User: The target is translation initiation factor IF-6 from Nanoarchaeota, possibly just one domain of it: MKVKKADHISVPSIGIVMHMFEDFLVASESEKNNIEKMNIDIRKYYVELPIITPYFIEYDNKIIISSNAPEKLKEVLKKHFDIVEIDFIENLIGNIFLIGKNGIIYSHGKEKDVKKISEKLSLPAYKIKTKYLFGSISKLYNNKLLISQELSDKIIEKVREITGYIVDIGSINFGSPYLRYGIEINKEYLIIGKYSTGHEIVKVEEFFS

The starting design is a 74-residue minibinder: RRIRFSEFFERNLDPDDKEAKKIADELEKYYKSGDRKKAMDFFLKNFRKLAKHLSNSGGEVELLEFIATKLVVD

How does it sit?

Reply: All structures and outcomes here are computed, with no measured binding behind them. The binder rests mainly on its third and fourth helices. Its Phe47, Val61 and Leu64 gather around target Ile16, while its Arg48, Glu60 and Glu65 make hydrogen bonds. This design is the first baseline.

User: Suppose someone swaps in A68I. Is that an upgrade for binding?

Reply: Yes, a predicted upgrade, and it becomes the baseline. Ala68, on the fourth helix, has no steady contact, whereas isoleucine reaches target Leu92, Asn95, Ile96 and Leu133. It probably fills a mostly greasy hollow. Binder Glu65 also gains a hydrogen bond to target Asn95.

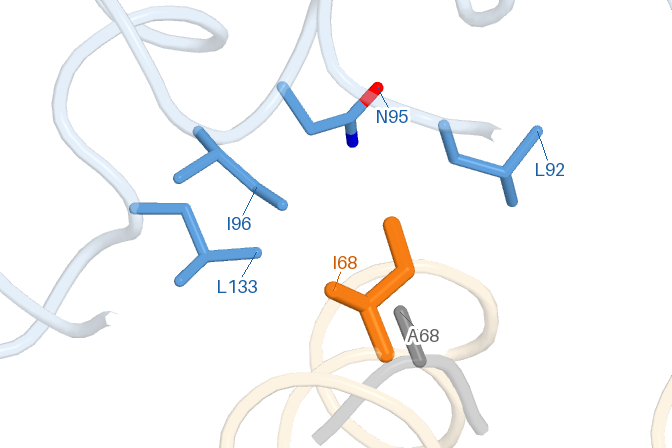
A68I, old side chain gray and new orange, with target Leu92, Asn95, Ile96 and Leu133 in blue. Dashes in these pictures mark polar contacts in a single prediction; the text goes by what most predictions agree on, which may be fewer bonds.

User: Does E65M improve binding, or is it a liability?

Reply: It's a severe predicted liability. Glu65 hydrogen-bonds to target Asn95, Ser136 and the Leu133 backbone. With methionine, no reliable bound arrangement emerges, possibly because those partners need a good hydrogen-bond acceptor.

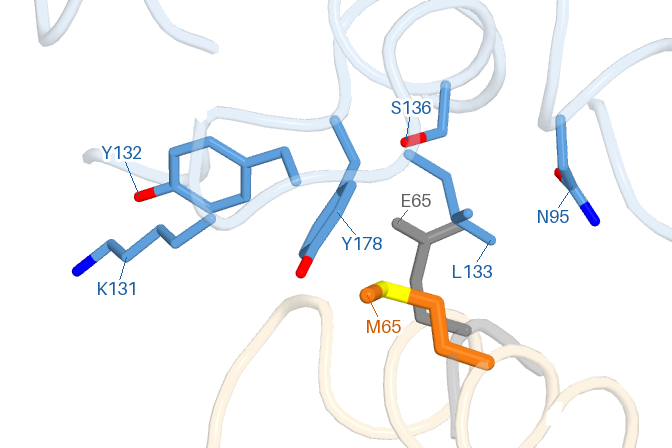
E65M near target Asn95, Leu133, Ser136 and Tyr178.

User: Would V61N leave binding any different from the baseline?

Reply: Yes, far weaker in the prediction. Val61 nestles against target Ile16, Tyr178 and Tyr181, and the asparagine variant cannot be placed with confidence. Burying a polar amide among those hydrophobic side chains is probably costly.

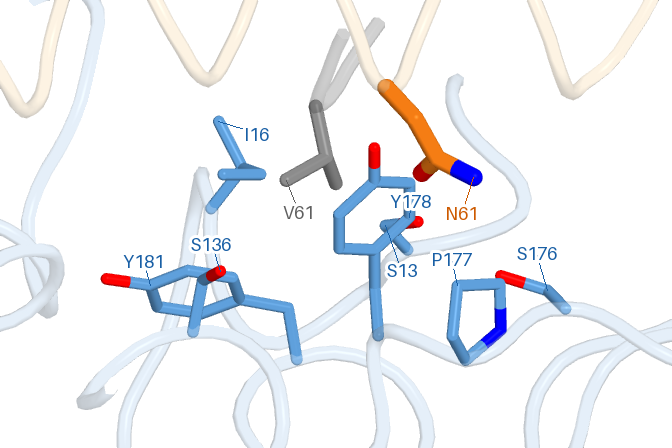
V61N, overlaid on the earlier design's pose, near target Ile16, Tyr178 and Tyr181.

User: Is R48I with E60M an upgrade over the baseline?

Reply: No, it's a predicted downgrade. On the third helix, Arg48 hydrogen-bonds to target Ser10 and forms a salt bridge with Glu31; isoleucine simply leans on Pro50. On the fourth, methionine trades Glu60's hydrogen bonds with target Ser13 for nonpolar contact with Val11 and Ile16. Lost polar pairing may be the cost, but neither substitution can be singled out.

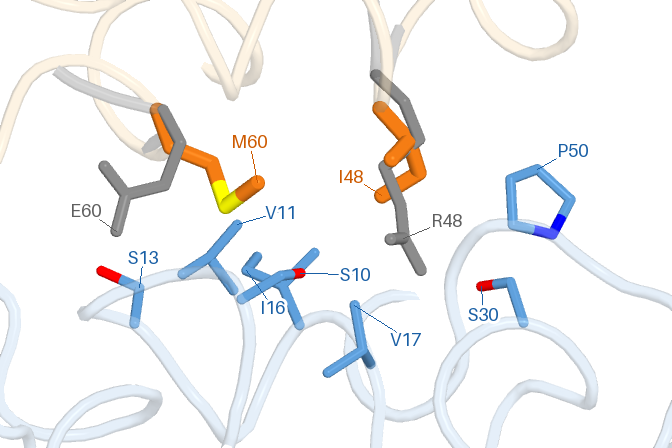
R48I and E60M near target Ser10, Val11, Ser13, Ile16 and Pro50.

User: Would S57A be expected to raise or lower binding?

Reply: Neither; it would likely leave binding unchanged. Ser57, in a binder loop, hydrogen-bonds to the backbone of target Asn173, while alanine touches Tyr195 instead. That bond seems dispensable, and the baseline keeps serine.

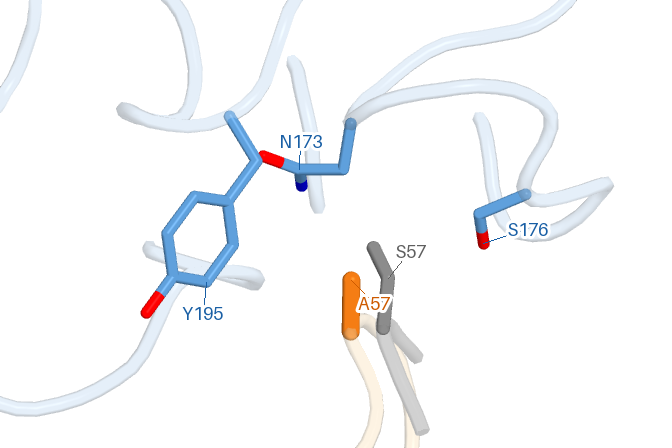
S57A near target Asn173, Ser176 and Tyr195.

User: Suppose I68V goes in. Would that be an upgrade?

Reply: No, the prediction is more of a wash, so isoleucine stays. Valine loses touch with target Asn95 but still meets Leu92, Ile96 and Leu133, suggesting that the hydrophobic contacts matter most here.

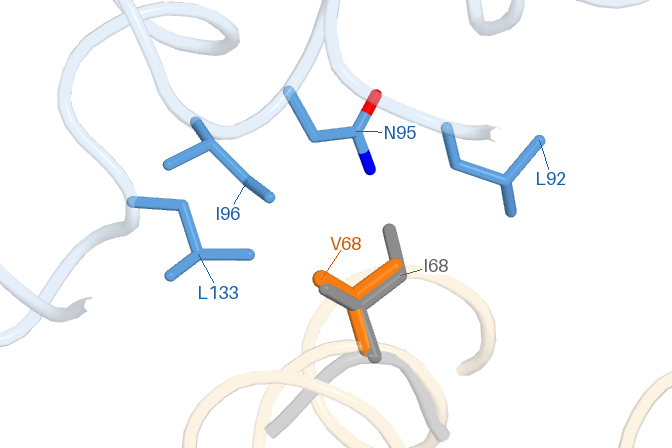
I68V near target Leu92, Asn95, Ile96 and Leu133.

User: Does R48Y help binding, or hurt it?

Reply: Neither; it's predicted to be neutral and isn't kept. Tyrosine gives up the salt bridge but hydrogen-bonds to target Ser28, Glu31 and the Pro50 backbone, and lies against Val17. These contacts may make up for the lost charge pairing.

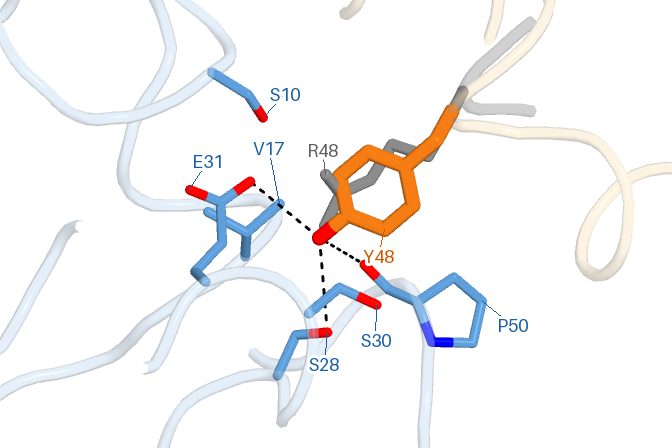
R48Y near target Val17, Ser28, Glu31 and Pro50.

User: Would R48Q make the binder hold on any differently?

Reply: No, essentially no differently, by the prediction. Glutamine replaces arginine's links to target Ser10 and Glu31 with a hydrogen bond to Ser30 and contact with Pro50. Arginine stays, though its positive charge appears optional.

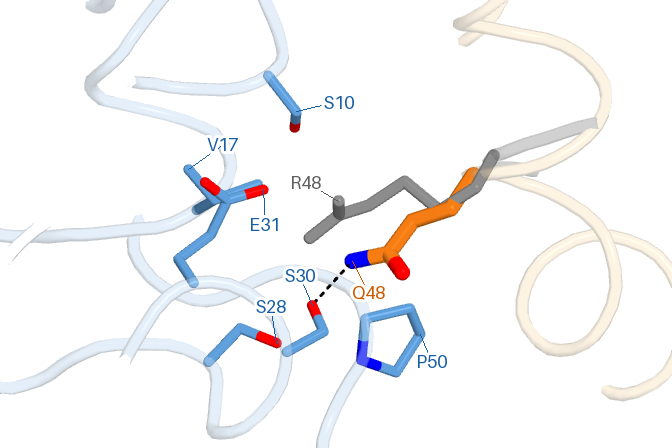
R48Q near target Ser10, Ser30, Glu31 and Pro50.

User: Is V61Y an upgrade over the baseline?

Reply: No, it's a computed downgrade. Tyrosine keeps target Tyr178 but leaves Ile16 and Tyr181 for Ser13 and Ser176. Binder Ser57 and Glu65 also lose their bonds to target Asn173 and Asn95, respectively. The ring is probably too bulky for valine's niche.

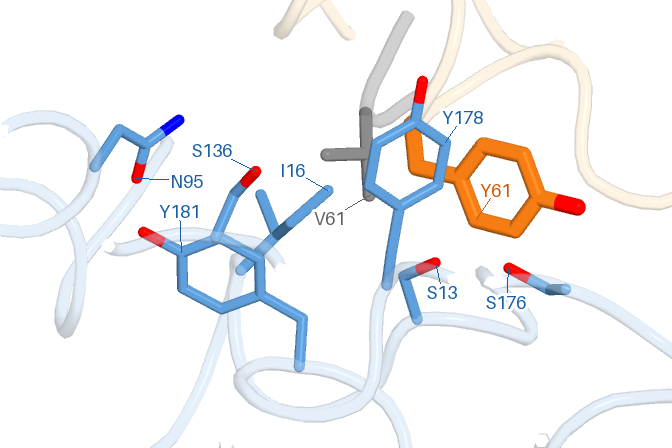
V61Y near target Ser13, Ile16, Ser176, Tyr178 and Tyr181.

User: Should F47D raise or lower binding?

Reply: Lower it sharply, most likely. Phe47, on the third helix, covers target Ile16 and Ile51, and with aspartate the model finds no dependable pose. Replacing a large hydrophobic ring with a small charged group presumably spoils that packing.

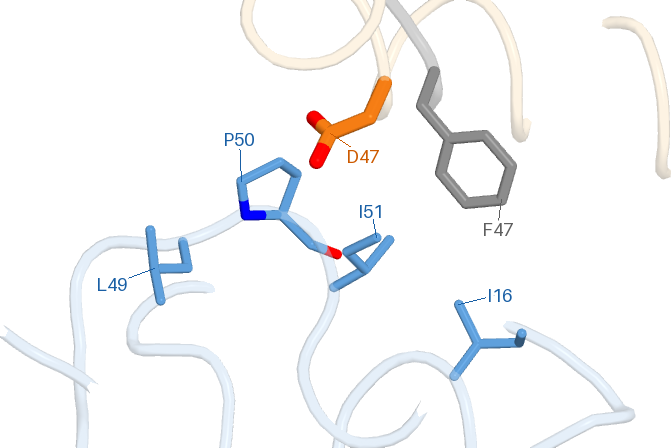
F47D, overlaid on the earlier design's pose, near target Ile16, Pro50 and Ile51.

User: Suppose someone swaps in E65D. Is that an upgrade?

Reply: Yes, a predicted upgrade, and the new baseline. Aspartate keeps the hydrogen bonds to target Asn95 and Ser136, though it drops the Leu133 backbone bond and the Tyr178 contact. Binder Leu64 shifts from target Ile16 to Pro54. The contacts don't explain the gain, but a shorter side chain may sacrifice less flexibility when it binds.

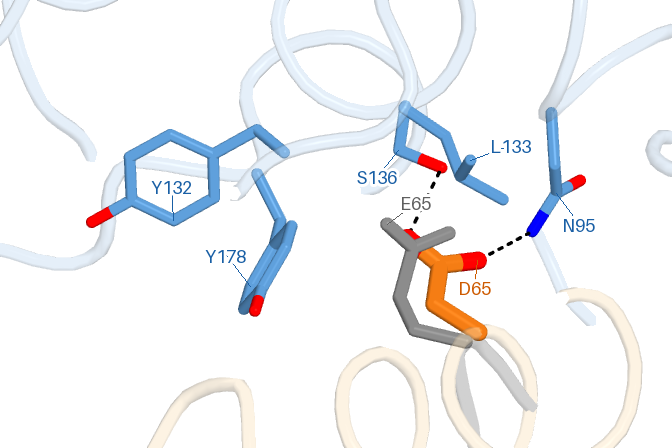
E65D near target Asn95, Leu133, Ser136 and Tyr178.

User: Does E62K improve binding, or is it a liability?

Reply: Neither; it's neutral in the model, so Glu62 stays. Both side chains rest on target Tyr178, which suggests that charge matters little at this spot on the fourth helix.

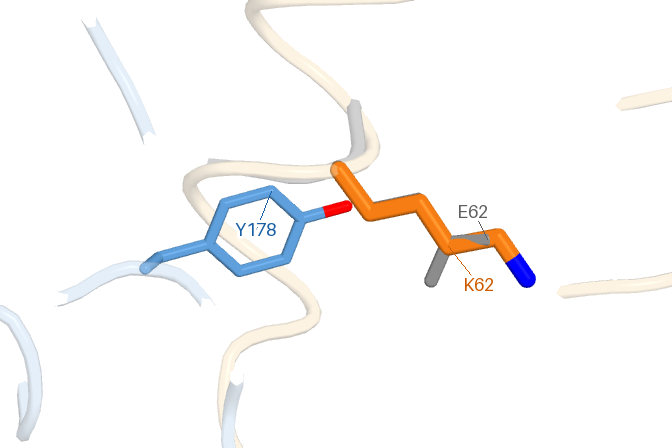
E62K beside target Tyr178.

User: Would R48E with E60A change how the binder binds?

Reply: Yes, it's predicted to bind more weakly. Glu48 keeps a hydrogen bond to target Ser30 but loses Ser10 and the salt bridge with Glu31, which it might now repel. Ala60 loses the bonds to target Ser13 and touches only Val11. Either substitution, or both, could be responsible.

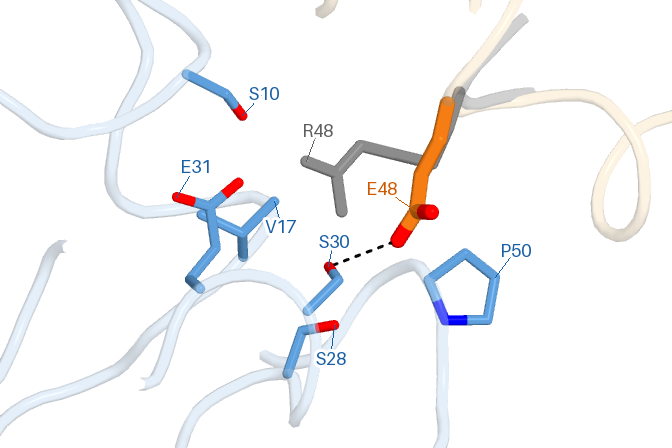
R48E near target Ser10, Ser30, Glu31 and Pro50.

User: Is K37T with S57A an upgrade over the baseline?

Reply: No, it's a predicted sideways move and isn't adopted. Position 37, on the third helix, makes no lasting target contact with either residue. Ala57 again loses the backbone bond, while resting against target Asn173 and Tyr195.

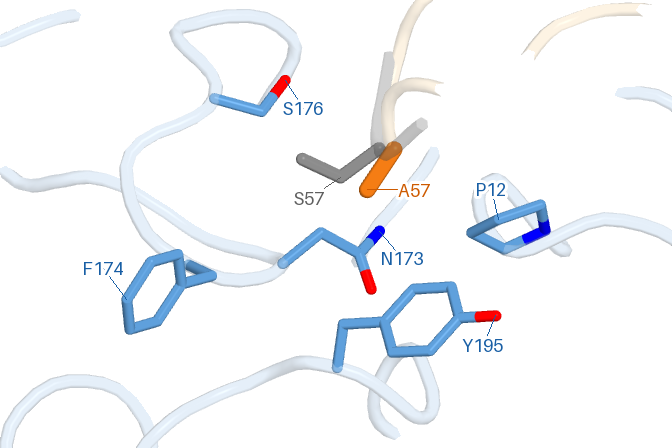
S57A near target Asn173 and Tyr195.

User: Would S57Q with E60T be expected to raise or lower binding?

Reply: Neither; binding would likely be unchanged, and the baseline stands. Gln57 loses the bond to target Asn173 and only grazes its surroundings. Thr60 leaves target Val11, Pro12 and Ser13 for Ile16. So the Ser13 hydrogen bonds aren't indispensable, at least in this combination.

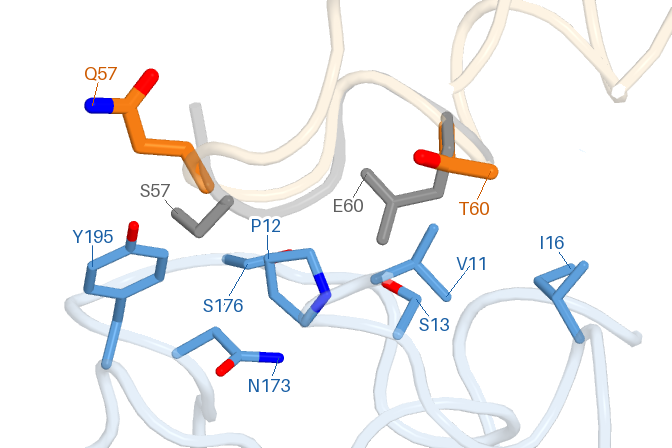
S57Q and E60T near target Ser13, Ile16, Asn173 and Tyr195.

User: Suppose E60D and L64I go in together. Would that be an upgrade?

Reply: Yes, a predicted upgrade, and both are kept. Asp60 retains glutamate's bonds to the side chain and backbone of target Ser13 and adds contact with Ile16. Ile64 meets target Ile16, where leucine lay against Pro54. Binder Phe47 and Leu54 also pick up target Val11 and Pro12, respectively. A snugger fit may explain the gain, though neither substitution can take sole credit.

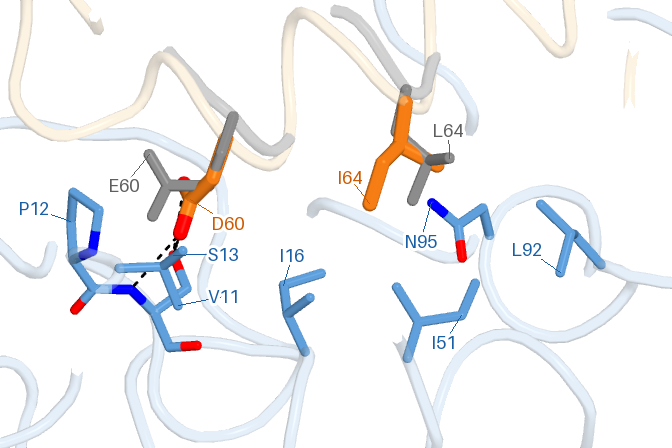
E60D and L64I near target Val11, Pro12, Ser13 and Ile16.

User: Which design comes out best, then?

Reply: The one from that round, carrying A68I, E65D, E60D and L64I. It has a confidently modelled interface and is predicted to bind far better than the start.

Its sequence is: RRIRFSEFFERNLDPDDKEAKKIADELEKYYKSGDRKKAMDFFLKNFRKLAKHLSNSGGDVELIDFIITKLVVD

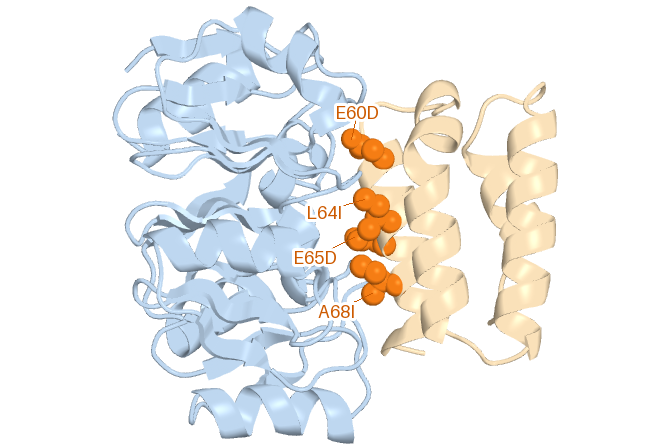
The final complex, target pale blue and binder pale orange, with side chains that differ from the start as orange spheres.

User: What does this target want from a binder?

Reply: The predictions favor hydrophobic cover on two patches. Around target Ile16, that means the binder's large Phe47 and compact Val61, joined by Ile64. Against target Leu92, Ile96 and Leu133, it means isoleucine or valine at binder position 68.

They also favor a carboxylate at binder position 65, preferably aspartate, facing target Asn95 and Ser136. Asp60 fits beside target Ser13, though its benefit is seen only together with Ile64. Binder position 48 accepts arginine, tyrosine or glutamine, all able to hydrogen-bond, and positions 37, 57 and 62 tolerate the changes tried.

The predictions argue most strongly against aspartate at 47, asparagine at 61 and methionine at 65. They also discourage a bulky ring at 61, and pairing isoleucine or glutamate at 48 with a nonpolar residue at 60.